# Changing an antibody Fv against Rhynchophorus ferrugineus acylphosphatase

The surface this antibody covers on acylphosphatase from Rhynchophorus ferrugineus consists mainly of a helix carrying acidic and aromatic side chains, the strands beside it, and a few acidic loop residues.

Target sequence: MGDDEQITPDGDYHEDNSHKLRSARFELYGYIRRRAFKQKIMDKTQSLGIRGYCMVHNRDYVSGLIQGRPQQFDEMLYWFSSFESPEIQFTGFGTCNEHTIDDYTFDTFKVHPYKPTK

Starting Fv: VH: EVQLVESGGDLVKPGGSLKLSCAASGFTFSLYFMSWVRQTPDKRLEWVATINGREGKTYYPDTVKGRFTISRDNAKNTLYLQMSSLKSEDTAMYYCTRIYIRVAISGNIFDYWGQGTSVTVSS VL: NIMMTQSPSSLAVSAGEKVTMNCKSSQSLFDSKPQKNYLAWYQQKPGQSPKLLIYWASTRYSGVPDRFTGSGSGTDFTLTISSVQTEDLAVYYCHQFLSRSSLTFGGGTKLEIK

Predicted starting complex, target first:
Amino acid sequence: MGDDEQITPDGDYHEDNSHKLRSARFELYGYIRRRAFKQKIMDKTQSLGIRGYCMVHNRDYVSGLIQGRPQQFDEMLYWFSSFESPEIQFTGFGTCNEHTIDDYTFDTFKVHPYKPTK
Amino acid sequence: EVQLVESGGDLVKPGGSLKLSCAASGFTFSLYFMSWVRQTPDKRLEWVATINGREGKTYYPDTVKGRFTISRDNAKNTLYLQMSSLKSEDTAMYYCTRIYIRVAISGNIFDYWGQGTSVTVSS
Amino acid sequence: NIMMTQSPSSLAVSAGEKVTMNCKSSQSLFDSKPQKNYLAWYQQKPGQSPKLLIYWASTRYSGVPDRFTGSGSGTDFTLTISSVQTEDLAVYYCHQFLSRSSLTFGGGTKLEIK
């Protein structure tokens, strides 16, 4: 289990958010080669222990969901803000439904197969 | 709590140089883009420089490009602004600012500001 | 270079009144991909540093009271204070942030309380 839970012993219990997980849906925009992006986000999410999923819709749009411990979640956000390569140039990012959760609801991070719609 | 404390503002002559510092605390410094924003005596706000958290990539408006250098020392939690070839229009209160991580990818907004340090360029 | 024009330059109202102030950009701040307007508002109280109020034209920053509402799209934006409080005495700045290399502020609107 990647979580540590620490319970304070006194009667004045204050919620300790240091062990709570962060969750958010996200969108990425830019120039995004699917195969290169899959490799980079899988490597990054594995190294940070980030769980969830994403879909690479086309060469300019990705959507998904990330869950992680607070510090690693912020590391993931920094990566979205700072990463670039010849195959990947992020130009826009948004999150929504940001909140804390007690437990992961995903076992790993997956890049879903994209099926073009007509 | 997030704190940003600037220092190094002074009176300098045109053509002179000055280095500003900003001590940061209360957050993981290396995860944040940081900026300098200045406020001129007429109360106008002007963005001056931005640096990313770890890779040393910098951004400047044309008005200061080539004259100002933003840098950081992540081991010391300190942001710097090296100013050279100073002009009277550089007279301002200089604020150290933190970039809101949620919007940093495409542009910058400033979620925390220090108290500022005053720079006066006068002969 | 994107010019930001705020109006009025100053105004005075009584506590409890509704206030509207305007910000106009020389170019559209709307990006259809994320469907967002790259416009923010800051508040600067006397003797203090600016504070972030609103980003993406209408999203309140954490801790900002509900009486502050941002609206508008494209080139025309407004900040509305639905019932002005005495602590709202400040200069209000709009700010475009379309890119990391192009950020400009409006000249400010000074709000005074009668």

HC and LC mark the binder's heavy and light chains, and numbering runs sequentially along each chain shown. All structures here are models, and the binding outcomes are predicted from them rather than measured.

At the start, CDR-H1 and CDR-H2 lie along the helix around target Y78, CDR-H3 reaches the strand running from target F90 to F93, and CDR-L1 meets target Y29 and D60. Each trial is built on and compared with the reference, meaning the best design so far.

## Trial 1: HC L31N + HC N52G

HC L31 in CDR-H1 rests against target D74, E75 and Y78, while HC N52 in CDR-H2 only grazes Y78. In terms of predicted binding, the pair is a large step backward and is dropped. The variant cannot be placed reliably on the target. Losing the leucine's nonpolar packing may matter, but the two changes cannot be separated here.

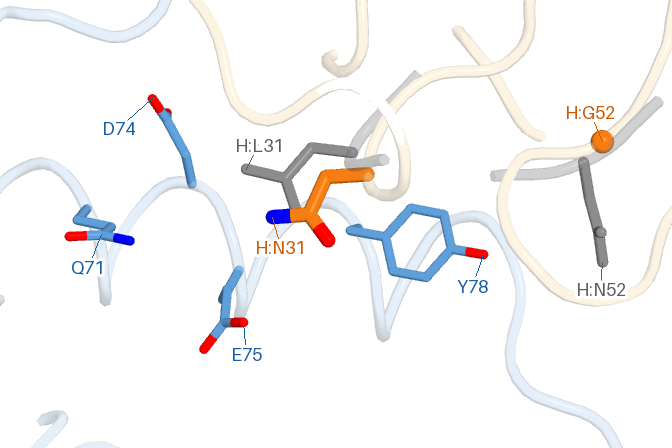
HC L31N + HC N52G, with old side chains in gray, new ones in orange, and target Q71, D74, E75 and Y78 in blue. Here and below, any dashes link polar atoms that lie close in one sampled model; the discussion ignores those that don't recur across predictions.

## Trial 2: HC F33N + LC R100V

HC F33 in CDR-H1 lies against target Y78 and S81, and LC R100 in CDR-L3 hydrogen-bonds to the S81 backbone. When the pair is modeled, the complex is strongly destabilized, so the reference stays. The Fv docks differently, and neither new residue holds a steady contact. Either lost interaction could be responsible.

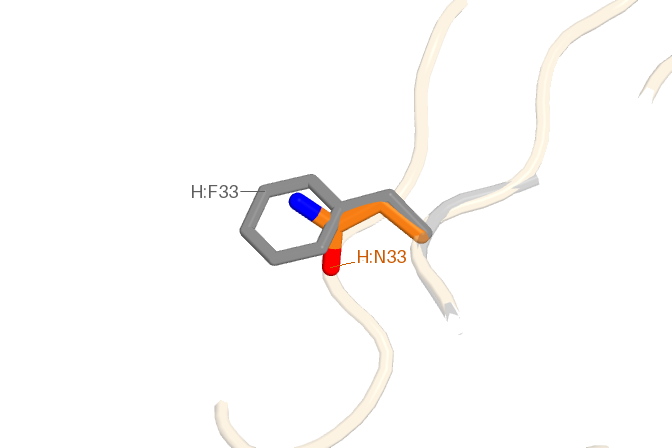
HC F33N, with the reference overlaid on the variant's pose and no target residue near enough to draw.

## Trial 3: HC S30P

HC S30 in CDR-H1 makes only glancing contact with target Y78. The proline variant is predicted to be affinity-neutral and is not kept. Its contact is just as slight, suggesting that this peripheral position accepts a more rigid backbone without profiting from it.

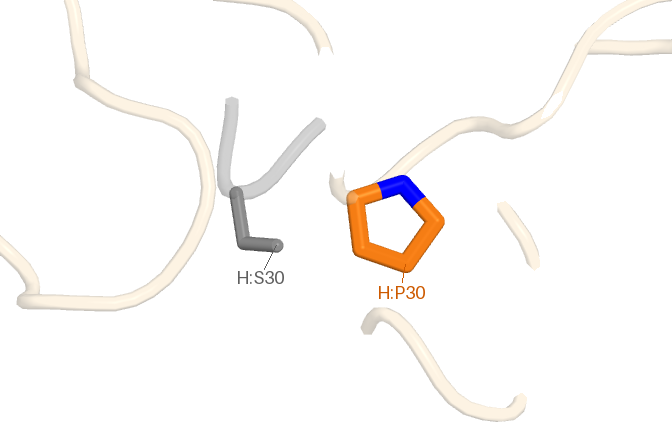
HC S30P, with no target residue within drawing range.

## Trial 4: HC N52T

HC N52, at the fringe of target Y78, now changes alone. The predicted outcome for engagement of the target is a loss, and asparagine stays. Threonine still skims Y78, and HC I101 gains packing against that ring. These contacts do not explain the loss, though a β-branched residue may suit the loop less well.

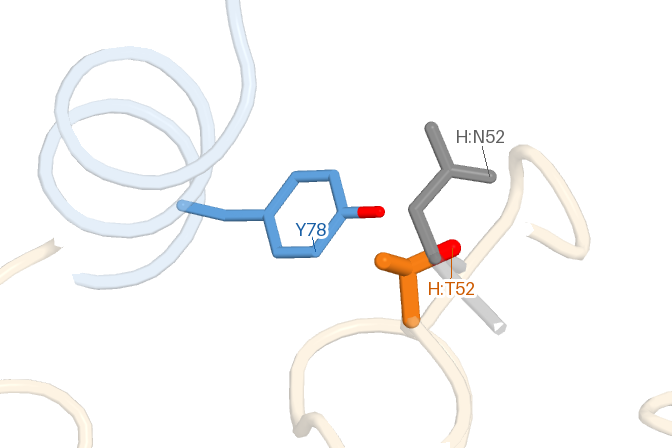
HC N52T beside target Y78.

## Trial 5: LC K33I

LC K33 in CDR-L1 leans on target Y29 and forms a salt bridge with target D60. For predicted binding, the change is neither a gain nor a loss, so lysine remains. Isoleucine sits against both residues, and HC S106 gains hydrogen bonding to the target T91 backbone. The salt bridge may contribute little, or the new contacts may offset its removal.

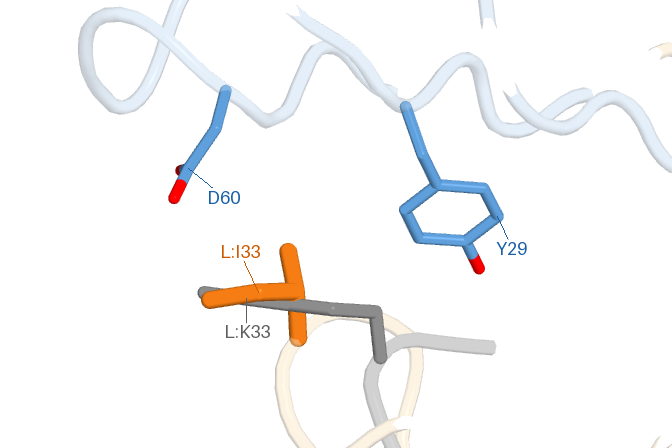
LC K33I with target Y29 and D60.

## Trial 6: HC R102K

HC R102 in CDR-H3 forms a salt bridge with target E98, close to the like-charged target R22. With lysine modeled, the stability of the complex is essentially unaffected, and the reference stands. Both charge interactions persist, so either cation seems to serve. Elsewhere, HC S106 engages target T91, LC K33 adds packing with target D60, and HC T28 loses its hydrogen bond to target Q71.

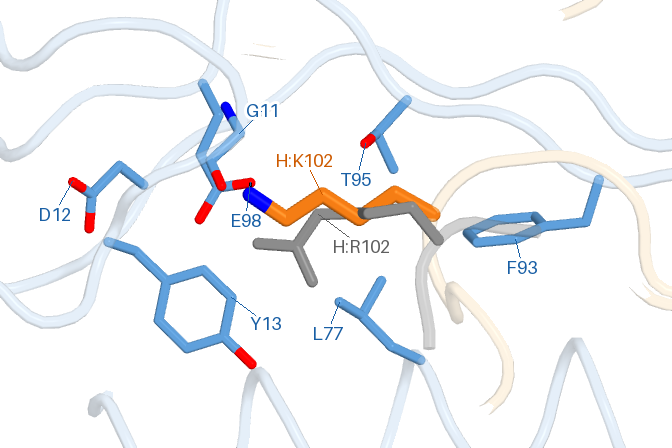
HC R102K among target residues including D12, L77, F93, T95 and E98.

## Trial 7: HC F33V

This change replaces only the HC F33 ring that meets target Y78 and S81. It is predicted to reduce affinity sharply and is discarded. Valine makes no lasting contact. The hydrogen bond from HC G53 to target Y78, the salt bridge from HC K57 to target E84 and the contact of HC I105 with target F80 also disappear, although CDR-H3 gains contacts with target Y78 and T91. As with asparagine, a smaller side chain probably cannot reach the helix and support its neighbors.

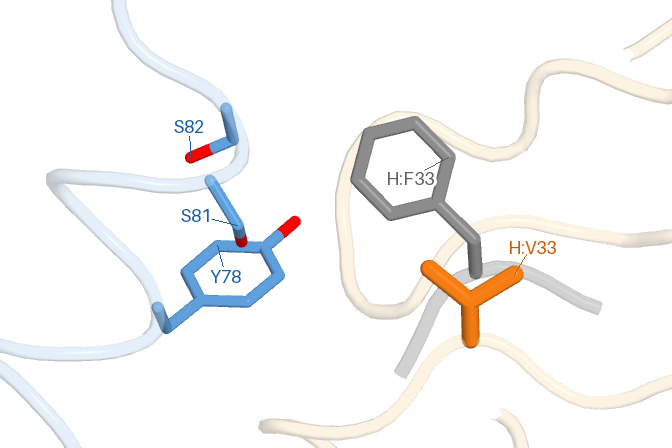
HC F33V with target Y78, S81 and S82.

## Trial 8: HC I105N

HC I105 in CDR-H3 nestles between helix and strand, against target F80, S81, F90, G92 and F93. The computed outcome is a large loss of engagement, leaving the reference unchanged. No dependable pose emerges. A polar amide is likely costly to bury in this largely nonpolar patch.

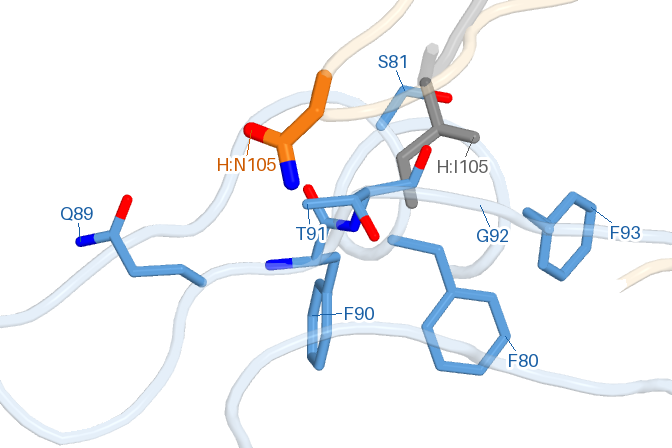
HC I105N overlaid on the reference pose, with target residues including F80, S81, F90 and F93.

## Trial 9: LC P34V

LC P34 in CDR-L1 sits against target Y29. In predicted binding, valine is a step backward and is not adopted. It still contacts Y29, while HC I105 gains target T91 and HC T28 loses its bond to target Q71. That bond also vanishes in trial 6 without penalty, so proline's control of loop shape is a likelier explanation.

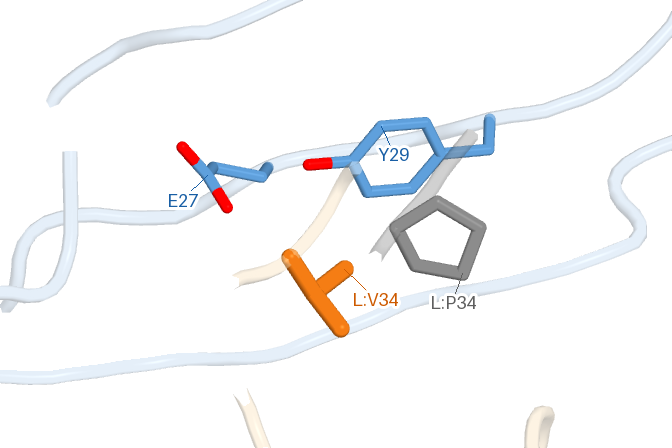
LC P34V near target E27 and Y29.

## Trial 10: HC L31Y + LC R100Y

Tyrosines replace HC L31, which covers target D74, E75 and Y78, and LC R100, which bonds to the target S81 backbone. Modeling them gives a greatly destabilized complex, and neither is kept. The pose is too uncertain to read contacts from. Crowding by either ring is plausible.

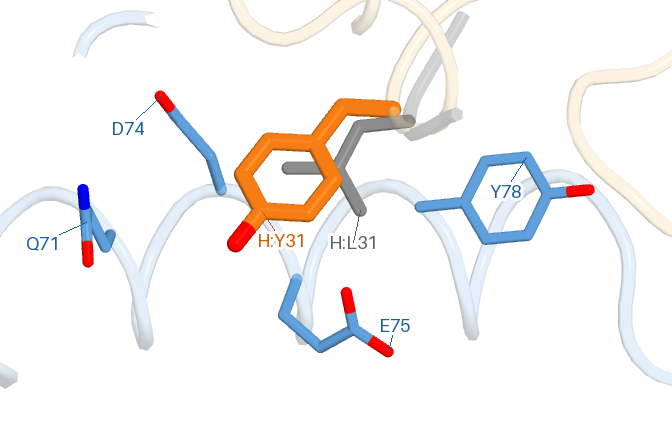
HC L31Y with target Q71, D74, E75 and Y78.

## Trial 11: HC E55K

HC E55 in CDR-H2 hydrogen-bonds to target Y78. Reversing its charge is predicted to be strongly affinity-reducing, so glutamate stays. Lysine finds no stable partner and the Fv shifts, breaking the links from HC T28, G53 and K57 to target Q71, Y78 and E84, respectively. Although the surface is acidic, this position seems to need a hydrogen-bond acceptor, which a lysine side chain cannot supply.

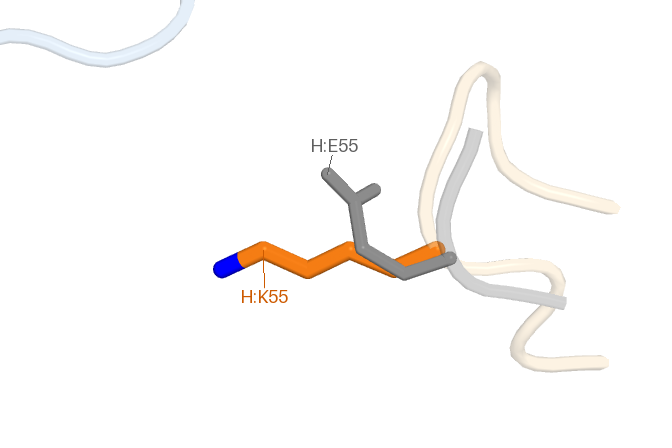
HC E55K, with the reference superimposed on the variant's pose and no target residue close enough to show.

## Trial 12: HC L31Y + LC W56F

HC L31, on target D74, E75 and Y78, changes alongside LC W56 in CDR-L2, which brushes target F93 and G94. The expected result for binding is a large loss, and the reference holds. The tyrosine lies against target Q71, D74 and E75 and bonds to the Q71 backbone, but does not pack against Y78. HC T28 loses its own bond to Q71, and LC F56 grazes only F93. Both tyrosine-31 variants fare badly, which casts suspicion on that change without isolating it.

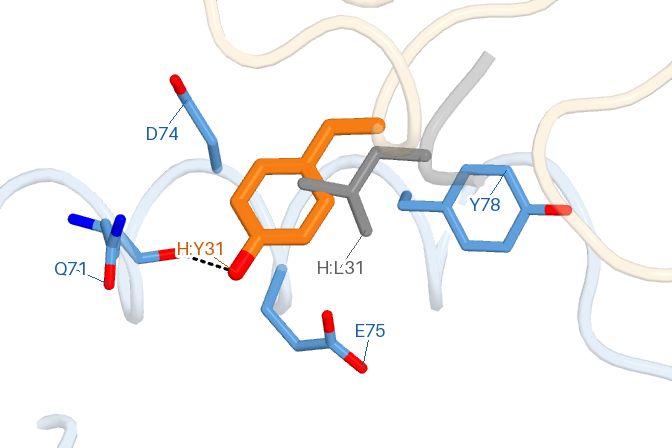
HC L31Y in this pairing, beside target Q71, D74, E75 and Y78.

## Trial 13: HC I101A

HC I101 in CDR-H3 presses against target L77 on the helix. In terms of predicted binding, alanine is an improvement, and this variant becomes the reference. HC A101 only lightly touches target S81 and F93, while HC I105 gains target T91. That contact also appears in losing trials, so it is not a sufficient explanation. Removing bulk may let the loop settle with less strain.

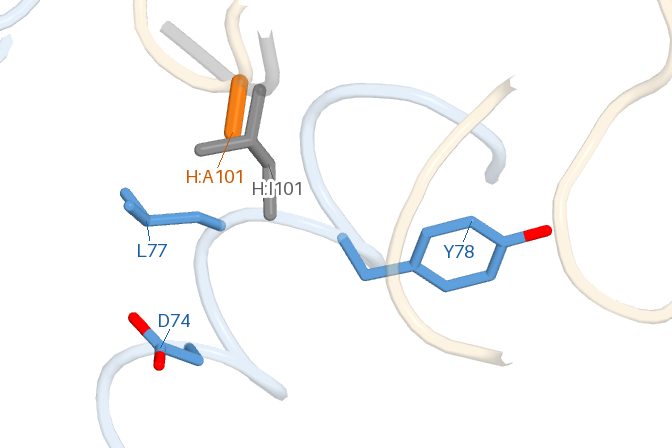
HC I101A with target D74, L77 and Y78.

## Trial 14: HC L31M

With HC A101 in place, methionine replaces HC L31 over target D74, E75 and Y78. The modeled complex is destabilized, so leucine is retained. Methionine keeps D74 and E75 but loses Y78, and the bond between HC T28 and target Q71 goes too. Tyrosine also misses Y78, suggesting that leucine's compact, branched shape fits this spot particularly well.

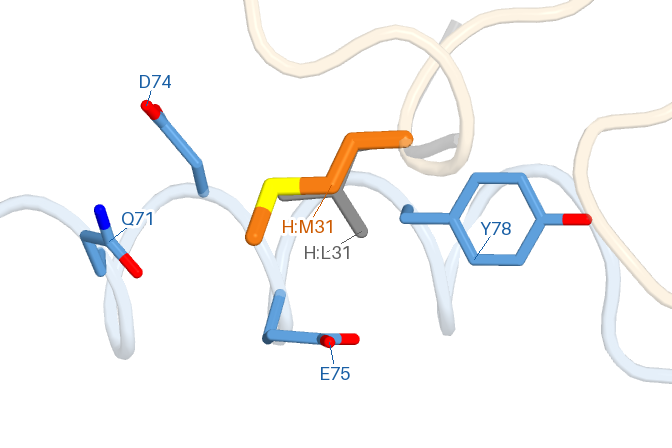
HC L31M alongside target Q71, D74, E75 and Y78.

## Trial 15: HC I105V + HC S106G

In CDR-H3, HC I105 now contacts target F80, S81 and F90 through F93, while HC S106 just reaches T91. The pair is predicted to enhance affinity and becomes the reference. Valine gives up F80 but holds the rest, and glycine stays at the margin of T91. The contacts offer no clear reason for the gain. A slimmer, more flexible loop that remains nonpolar may fit better, but neither change can be credited alone.

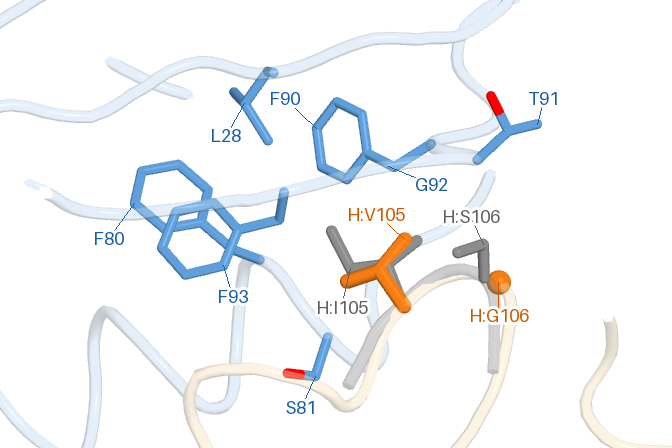
HC I105V + HC S106G with target L28, F80, S81 and F90 through F93.

## The final design

The best design overall carries HC I101A + HC I105V + HC S106G. It is predicted to bind better than the starting Fv, and its interface is modeled with confidence.

Final Fv: VH: EVQLVESGGDLVKPGGSLKLSCAASGFTFSLYFMSWVRQTPDKRLEWVATINGREGKTYYPDTVKGRFTISRDNAKNTLYLQMSSLKSEDTAMYYCTRIYARVAVGGNIFDYWGQGTSVTVSS VL: NIMMTQSPSSLAVSAGEKVTMNCKSSQSLFDSKPQKNYLAWYQQKPGQSPKLLIYWASTRYSGVPDRFTGSGSGTDFTLTISSVQTEDLAVYYCHQFLSRSSLTFGGGTKLEIK

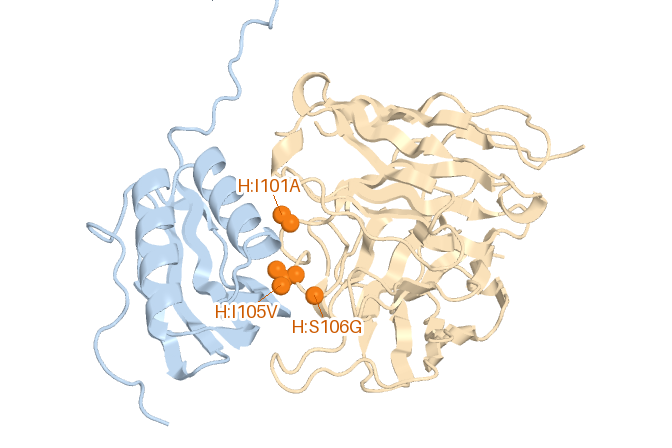
The whole final complex, with the target in pale blue, the binder in pale orange, and side chains that differ from the start as orange spheres.

## What this target wants from a binder

The predictions favor a close fit around target Y78: leucine at HC 31, an aromatic ring at HC 33 and a hydrogen-bond acceptor at HC 55, with asparagine kept at HC 52. Nearby, HC R54 and K57 form salt bridges with target E75 and E84, and LC R100 bonds to the target S81 backbone, although no trial isolates their value.

Against the target strand from F90 to F93, the models favor a branched nonpolar residue at HC 105 with small neighbors: alanine at HC 101 and, in combination with valine at HC 105, glycine at HC 106. Proline is preferred over valine at LC 34, facing target Y29. HC 30, HC 102 and LC 33 each tolerate the replacement tried.

The predictions argue against shrinking HC F33, putting a polar side chain at HC 105, reversing the charge of HC E55, or replacing HC L31 with something longer or bulkier.